# Substitutions in a Minibinder against a Biotin Carboxyl Carrier Protein

The target was the biotin carboxyl carrier protein subunit of a bacterial acetyl-CoA carboxylase.

Target sequence: MRKEKEPGYLNIDSTLYKTRLSPKYENRKPYEPVNPNLVRSYIPGTIIEVLVQAGQKVNPGDDLLVLDAMKMKNLIKCRIKGKIKKVNVSPGDKVSKGEILIETDPEL

Starting minibinder: SMEDELQKIANLLNDLILYEPEEFEDLMVEFMEGNWKDVKFWKRLYKKFKKKYKKFKGKSKKIAKILKKVMRTVKKIIKQQ

Modelled complex:
């Protein structure tokens, strides 16, 4: 079995090119795989309302929070069925693109 | 008002992202970061939504219906400029 080669790829198929995706200039942001259990902001903005709390049961389409971005209110909705694990934000918080807002525990 | 139409587009895009996040998150970013006073921006955005509509028309009535509403709203903005 081969060692991991520079620039860090493996021959195990579906994971090979993820280890290669760490270029020398990656110090801008760490590479993170998509995690559907995390609700991230896709735009920067200010949290106006938080409509759920930890432990609350949720279904796809349920309202989670309101984000004010560029003078528009963005109603962020849940994509999964399950429970709210953790709410990482409060009204008034300023958030960046990609910031984790809510963590969920999906029902399998 | 222009603010009402922008809010409607944002709401409809959030609905689209709920169903197909990988298809529509980049469009939401493009919408939010675009020059809303530039009719060329809106015409470009309309074409992108029309392409998505053609893609989903035979696959999802729900997504296609939302896309039709977005396109109508964008066309209204273009007409007002």
């Amino acid at each position: 079995m081969r060692k991991e080669k520079e620039p860090g790829y493996l021959n195990i198929d579906s994971t090979l090119y993820k280890t290669r995706l760490s270029p020398k200039y990656e110090n801008r942001k760490p590479y993170e795989p998509v995690n559907p259990n995390l609700v991230r902001s896709y735009i920067p903005g200010t949290i106006i309302e938080v409509l759920v709390q930890a432990g609350q049961k949720v279904n796809p389409g349920d309202d989670l929070l309101v984000l004010d971005a560029m003078k528009m209110k963005n109603l962020i909705k849940c994509r999964i069925k399950g429970k709210i694990k953790k709410v990482n934000v409060s009204p008034g918080d300023k958030v960046s693109k990609g910031e984790i807002l809510i963590e969920t525990d999906p029902e399998l | 008002s222009m603010e009402d139409e922008l809010q409607k587009i944002a709401n409809l895009l959030n609905d689209l992202i709920l169903y197909e996040p990988e298809e529509f998150e980049d469009l939401m970013v493009e919408f939010m970061e675009g020059n809303w006073k530039d009719v060329k921006f809106w015409k470009r955005l309309y074409k992108k939504f029309k392409k998505k509509y053609k893609k989903f028309k035979g696959k999802s009535k729900k997504i296609a219906k939302i896309l039709k509403k977005v396109m109508r709203t964008v066309k209204k903005i273009i007409k007002q400029q």

All structures and outcomes described here are computed predictions, not measurements, and real binding may differ.

## 1. Candidate Q7A/L18E/P21V

On a first assessment, Q7A/L18E/P21V seemed to hurt predicted binding. The substitutions shortened a polar side chain and added a charge in the binder's first helix, and removed a proline from its second. Neither this candidate nor the starting design docked reliably, so no contacts could explain the difference. The starting design was kept.

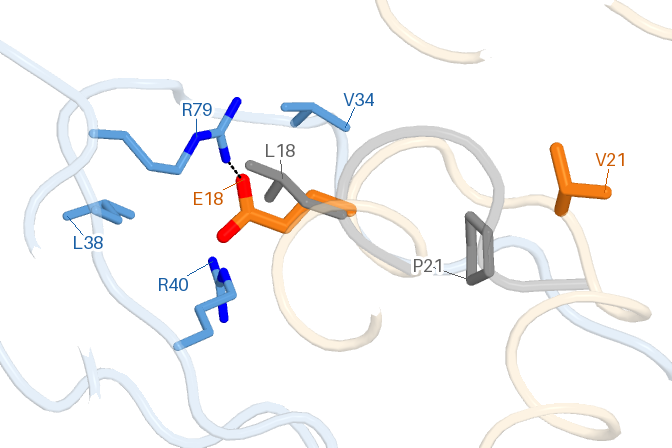
L18E and P21V near target R40 and R79, with the old binder overlaid on the new pose (old side chains gray, new ones orange, target residues blue). In every panel, a dashed line is a polar contact in that particular model; a bond that most other predictions lack is treated as absent in the text.

## 2. Candidate N14V/I17D/M32I

N14V/I17D/M32I gave a loss of predicted affinity. The binder's first helix lost a hydrogen-bonding amide and exchanged a hydrophobic residue for an acid, while a flexible methionine in the second became a branched isoleucine. The placement on the target remained uncertain, and the candidate was dropped.

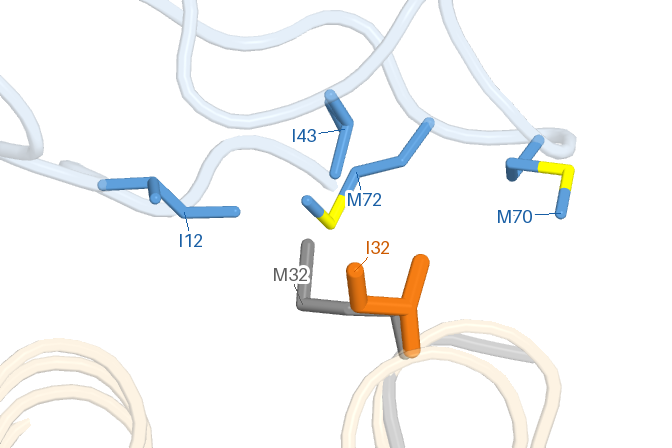
M32I near target I43, M70 and M72, with the old binder overlaid on the new pose.

## 3. Candidate I17H/E25Q

The I17H/E25Q candidate was predicted to be a worse binder than the starting design. It made binder position 17 more polar and removed the charge at position 25. Without a dependable model of the complex, the cause could not be traced, and neither substitution was retained.

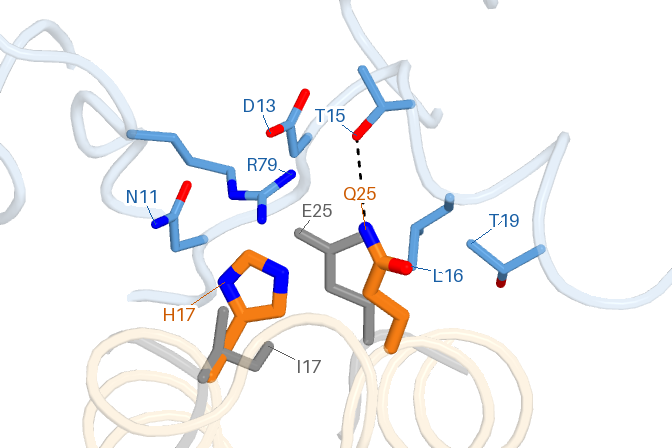
I17H and E25Q near target D13, L16 and R79, with the old binder overlaid on the new pose.

## 4. Candidate I17E/W36I

I17E/W36I appeared to impair binding in the model, and was discarded. Again there was no settled binding mode. Aspartate, histidine and glutamate at binder position 17 had now all accompanied losses, suggesting that a polar residue suited it poorly, although none had been tested alone.

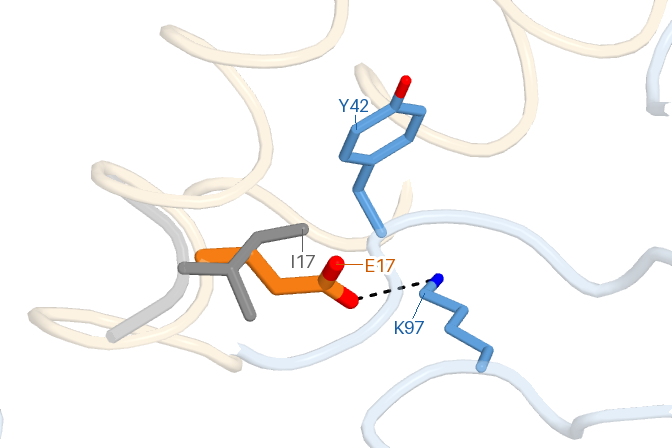
I17E near target Y42 and K97, with the old binder overlaid on the new pose.

## 5. Candidate K8E/M32L/M71L

K8E/M32L/M71L seemed about neutral for predicted binding. The model did, however, place the binder's L32 against target I43, M70 and M72, a hydrophobic patch chemically suited to leucine. The binder's E8 and L71 made no consistent contact. With no clear gain, the starting design remained the best design so far.

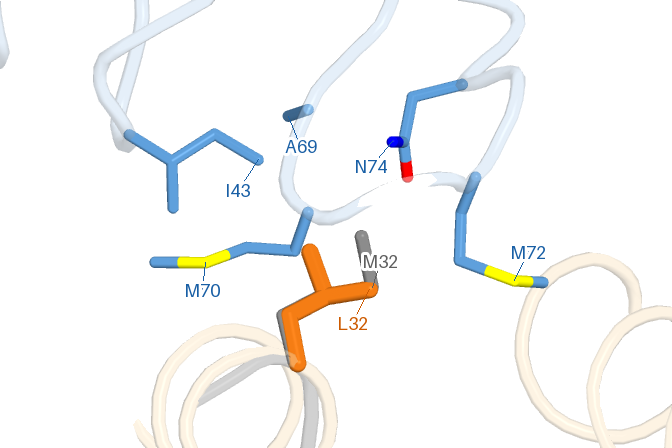
M32L near target I43, M70 and M72, with the old binder overlaid on the new pose.

## 6. Candidate Q7N/I17M/L18I

Predicted affinity fell with Q7N/I17M/L18I. All three substitutions were conservative, shortening an amide and reshaping two hydrophobic side chains in the binder's first helix. The candidate found no reliable position on the target, so its loss went unexplained and it was set aside.

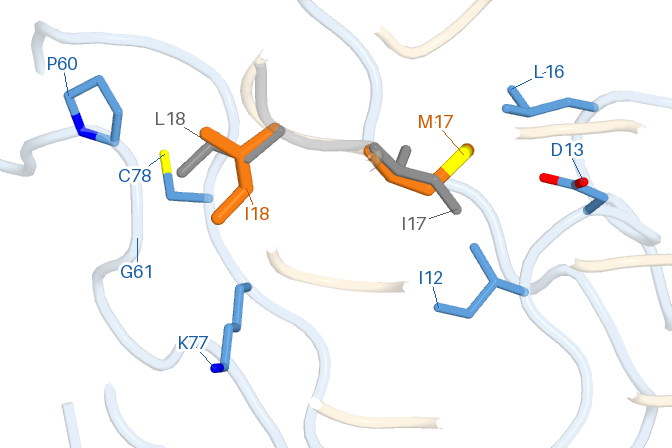
I17M and L18I near target G61, K77 and C78, with the old binder overlaid on the new pose.

## 7. Candidate L18V

The L18V candidate was predicted to be a far better binder than the starting design. Where the leucine version had no defined binding mode, the binder's V18 rested against target G61 and K77. Glycine has no side chain, and lysine offers a hydrocarbon stem, so a compact nonpolar residue could plausibly sit close to both. Leucine and isoleucine may have been too bulky, and glutamate too polar. This single substitution was carried forward.

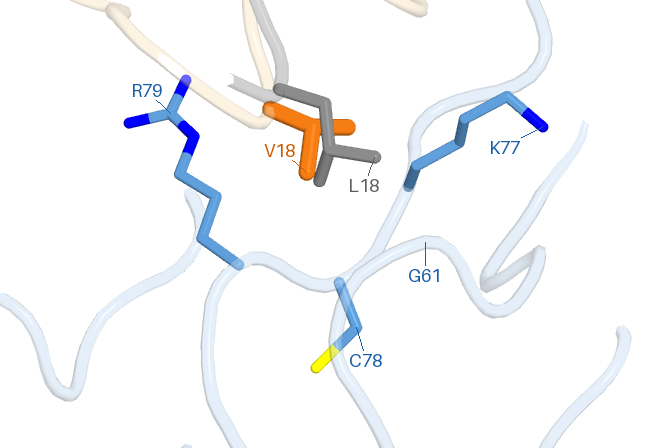
L18V beside target G61, K77, C78 and R79.

## 8. Candidate A10V/W36R

A10V/W36R appeared to improve modelled binding. In the binder's first helix, A10 had only grazed target M72 and N74, whereas the larger valine packed against both. At loop position 36, tryptophan had lain against target M72, while arginine only brushed M70 and M72. Better filling at position 10 was a plausible explanation, but the two effects could not be separated. Both substitutions were kept.

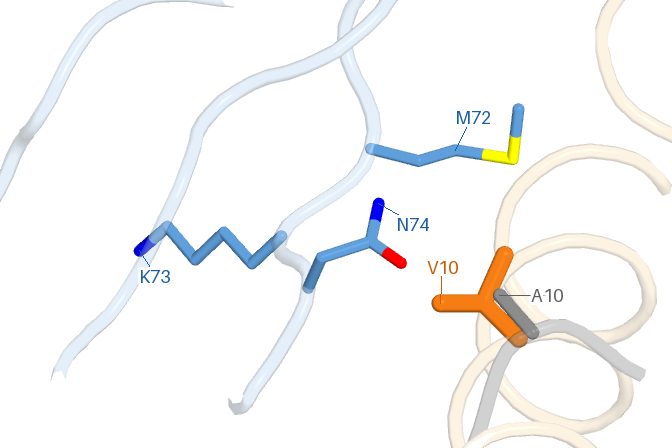
A10V beside target M72, K73 and N74.

## 9. Candidate L6M/N14V/F31W

L6M/N14V/F31W seemed to hurt predicted binding severely, and was rejected. The candidate no longer docked reliably. The binder's N14 had formed hydrogen bonds with target Y42 and N74, which a valine side chain cannot do. Their loss was a likely cause, consistent with candidate 2. However, binder F31 had leaned on target M72 and L6 had lightly touched it, so altering them may also have mattered.

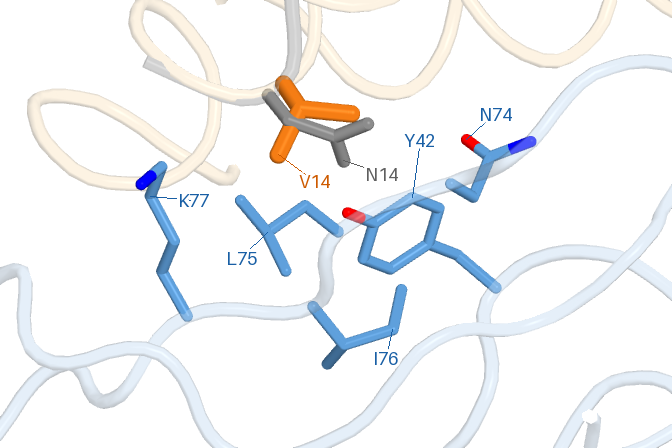
N14V near target Y42 and N74, with the variant overlaid on the earlier design's pose.

## 10. Candidate I17W/E25Y

I17W/E25Y produced a large loss of predicted affinity. The binder's I17 and E25 had both packed against target Y42, and E25 had formed a salt bridge with target R79. The bulky W17 lay against R79 instead, while Y25 scarcely reached Y42. Binder R36 gained packing on target M72, but this apparently could not offset the disruption around the tyrosine. The candidate was dropped.

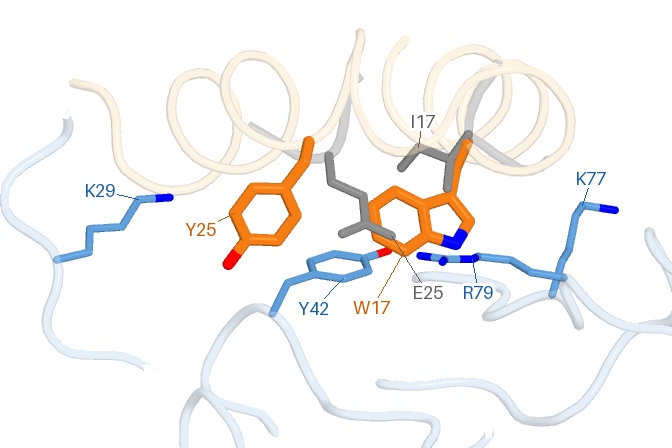
I17W and E25Y near target Y42 and R79, with the old binder overlaid on the new pose.

## 11. Candidate M28A/M32L

The M28A/M32L candidate was predicted to bind better than the best design so far, and replaced it. In the binder's second helix, A28 still met target Y42, and neighboring V29 now did too, perhaps because the smaller residue left room. At position 32, methionine had contacted target I43, A69 and M72, whereas leucine contacted I43, M70 and M72.

The gain came despite the loss of binder E25's salt bridge to target R79 and of binder F31's packing on target M72. M32L had also appeared in the neutral candidate 5, so it could not be credited alone.

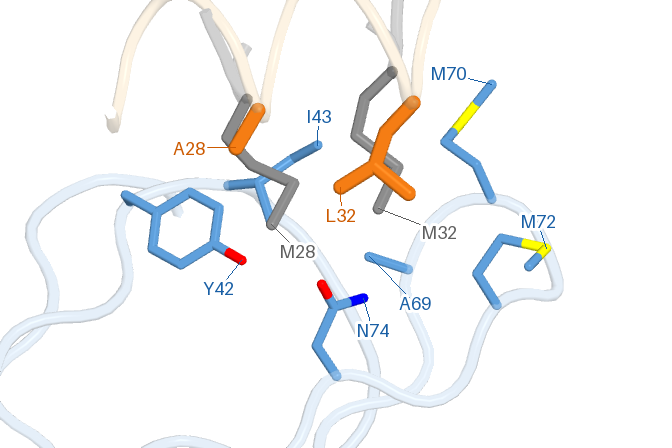
M28A and M32L beside target Y42, I43, M70 and M72.

## 12. Candidate V18T/E22V

V18T/E22V appeared to impair predicted binding, and was not kept. The binder's T18 retained valine's contact with target K77 and added one with R79, while position 22 stayed clear of the target with either residue. Threonine resembles valine in shape but has a hydroxyl in place of a methyl, so the loss suggested a preference for nonpolar character at 18. An indirect effect of E22V remained possible.

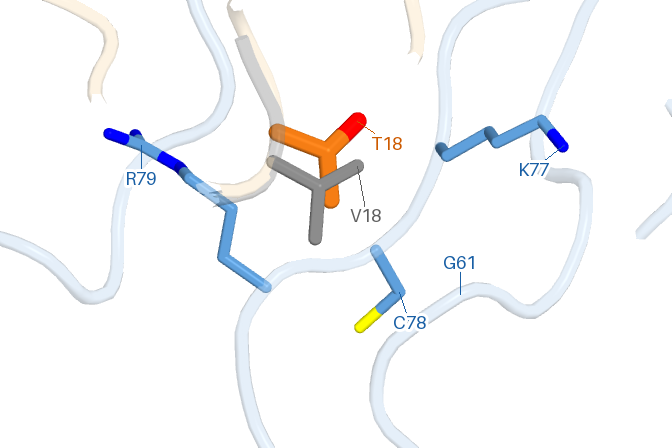
V18T beside target G61, K77, C78 and R79.

## 13. Candidate D15E/E33K/L45M

D15E/E33K/L45M seemed to help predicted binding. The binder's D15 had formed a salt bridge with target K77, which E15 only grazed. At binder position 33, a glancing contact with target I43 and M70 became firmer packing on M70, plausibly through lysine's long hydrocarbon stem. Binder R36 also settled against target M72, while position 45 remained outside the interface. Packing on the methionines may have outweighed the lost salt bridge. All three substitutions were carried forward.

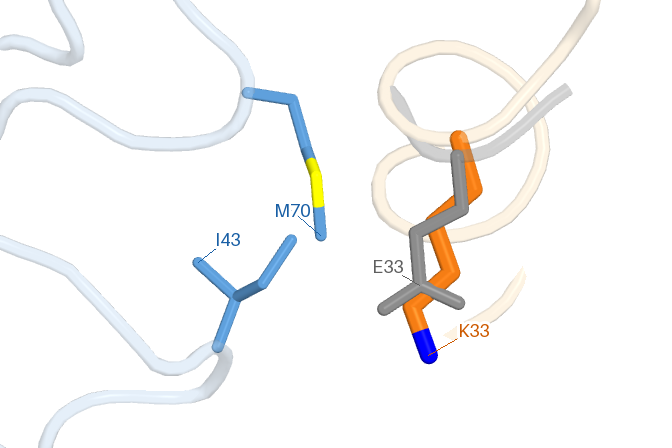
E33K beside target I43 and M70.

## 14. Candidate M71L/K76E

M71L/K76E left predicted affinity about unchanged. Both positions lay in the binder's fourth helix, without lasting target contact before or after, which probably explained why even a charge reversal was tolerated. Binder Q7 picked up a contact with target K73 to no evident benefit, and the best design so far stood.

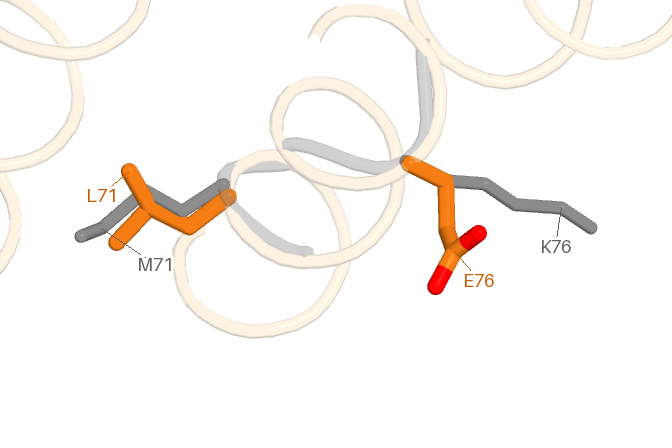
M71L and K76E, with no target residue close enough to be drawn.

## 15. Candidate M2F/K37S

The M2F/K37S candidate was predicted to be about as good a binder as the best design so far. Neither the start of the binder's first helix nor loop position 37 engaged the target, so the added ring and the lost charge had no apparent partner. The substitutions were not adopted.

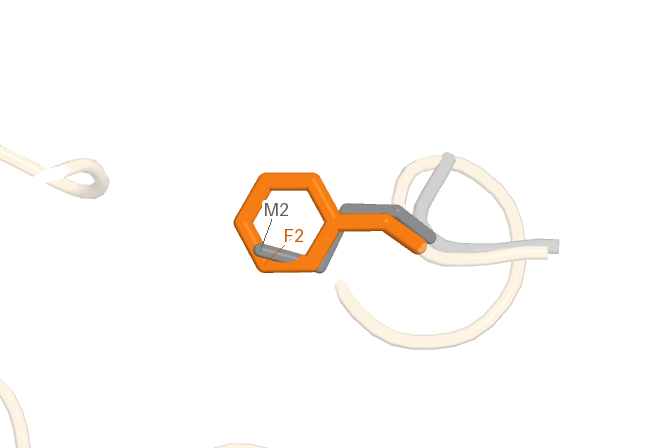
M2F, with no target residue close enough to be drawn.

## 16. Candidate E23D/W42Q

E23D/W42Q appeared to improve binding in the model, and both substitutions were kept. Neither position, in the binder's second and third helices respectively, held a contact with the target before or after. Elsewhere, binder Q7 gained packing on target K73, while binder L6 and A28 lost theirs on target M72 and Y42. These shifts did not explain the gain, since the same Q7 contact had appeared without benefit in candidate 14.

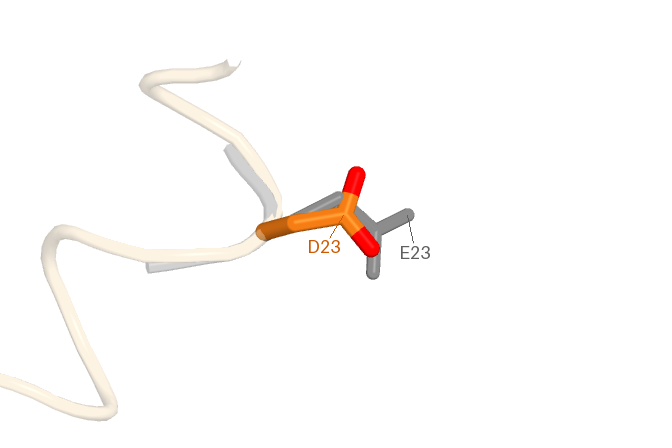
E23D, with no target residue close enough to be drawn.

## 17. Candidate E15I/E25A

E15I/E25A seemed to hurt predicted binding greatly, and was discarded. The binder's I15 packed against target K77 more fully than glutamate had, but offered no complementary charge. Meanwhile A25 lost the contact that E25 had made with target Y42. Either change could have been responsible, although glutamine and tyrosine at position 25 had also accompanied losses.

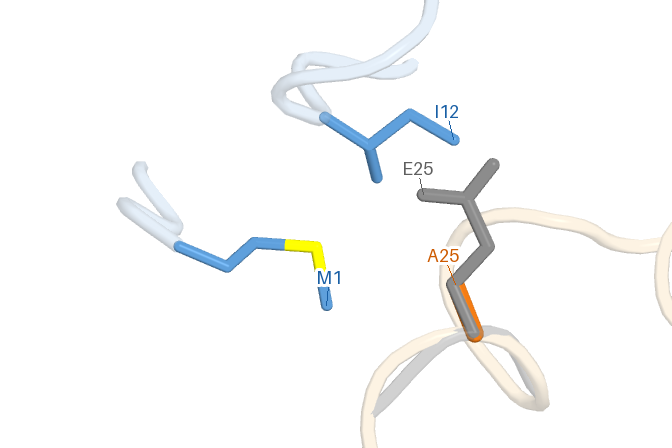
E25A near target M1 and I12, with the old binder overlaid on the new pose.

## 18. Candidate V18A/A28M/R36W

V18A/A28M/R36W caused a large drop in predicted affinity. Where the binder's V18 had fitted against target G61 and K77, alanine only skimmed K77, C78 and R79, and was probably too small. Binder R36 had packed on target M72 and hydrogen-bonded to the backbone of M70, and tryptophan kept neither interaction.

Binder M28 pressed on target Y42 more than alanine had, but V29 lost its contact there. On target M72, binder L6 gained packing and Q7 lost it. With so many changes, no single cause could be assigned, and the candidate was dropped.

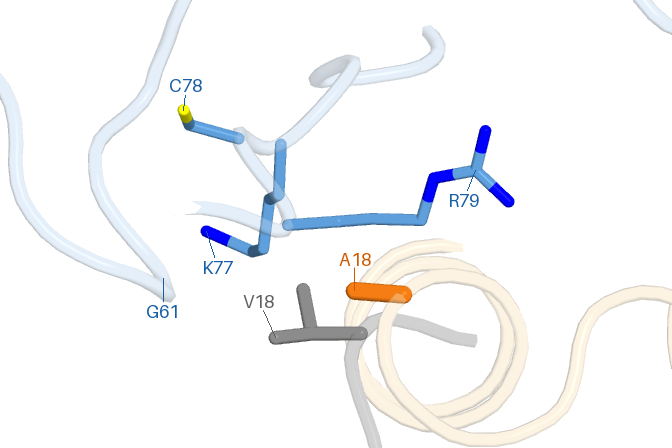
V18A beside target G61, K77, C78 and R79.

## 19. Candidate E15R/K33E

The E15R/K33E candidate was predicted to be a far worse binder than the best design so far, and was rejected. It had no dependable placement on the target. Arginine put a positive charge where the binder's E15 had grazed target K77, inviting repulsion, and K33E removed the lysine that had lain against target M70. Since glutamate at 33 had been compatible with docking earlier, E15R was the likelier cause, though it was not tested alone.

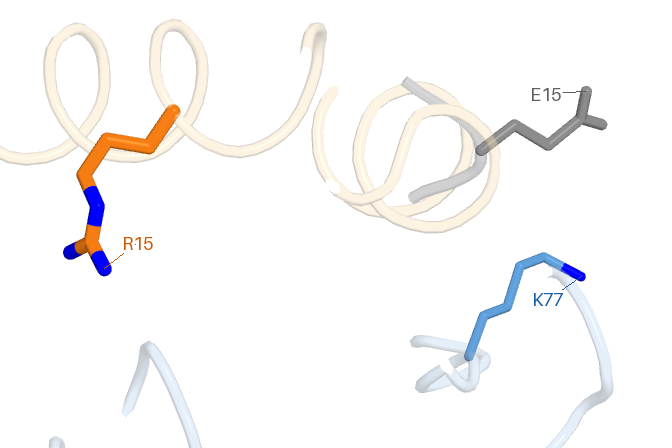
E15R near target K77, with the variant overlaid on the earlier design's pose.

## The resulting design

The best design overall was candidate 16, which carried A10V, D15E, L18V, E23D, M28A, M32L, E33K, W36R, W42Q and L45M. It was predicted to bind far better than the starting design, and its interface was modelled with confidence.

Final sequence: SMEDELQKIVNLLNELIVYEPEDFEDLAVEFLKGNRKDVKFQKRMYKKFKKKYKKFKGKSKKIAKILKKVMRTVKKIIKQQ

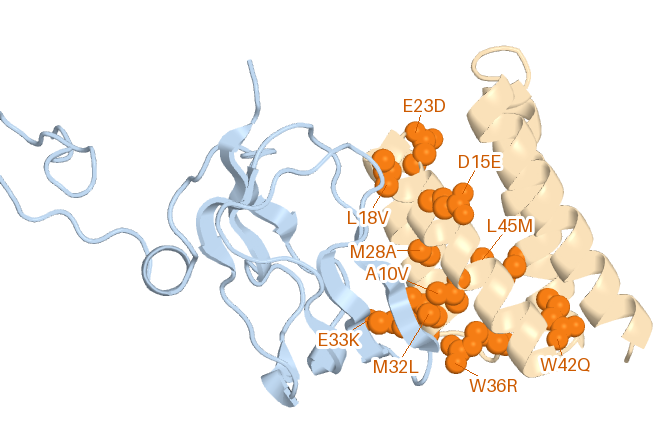
The whole final complex, with the target in pale blue, the binder in pale orange and the side chains that differ from the start as orange spheres.

## What the predictions favored

The predictions favored a binder whose first two helices and following loop covered three neighboring areas of the target. At target G61 and K77, the best-supported choice was valine at binder position 18, the only substitution tested alone. Larger, smaller and more polar residues there all appeared in poorer designs. Nearby, binder P21 rested on target R79, and an acidic residue was preferred at binder position 15, close to target K77.

Around target Y42, the models favored binder N14, whose amide hydrogen-bonded to both Y42 and N74, with packing from binder I17, E25 and V29. A small residue at binder position 28 seemed to leave room for V29, which also reached target I43.

The patch formed by target I43, M70 and M72 suited nonpolar surface, supplied by binder L32, by V10 on M72 and by the stem of K33 on M70. Binder Q7 and R36 combined packing with hydrogen bonds to the backbone of target K73 and M70, respectively.

The changes to avoid, as inferred from candidates with several substitutions, were removing the amide at binder position 14, placing a positive charge at 15, and replacing I17, E25 or R36. Salt bridges to target K77 and R79 were both lost in candidates that improved, so the predictions appeared to favor close packing and well-placed hydrogen bonds over those charge pairs.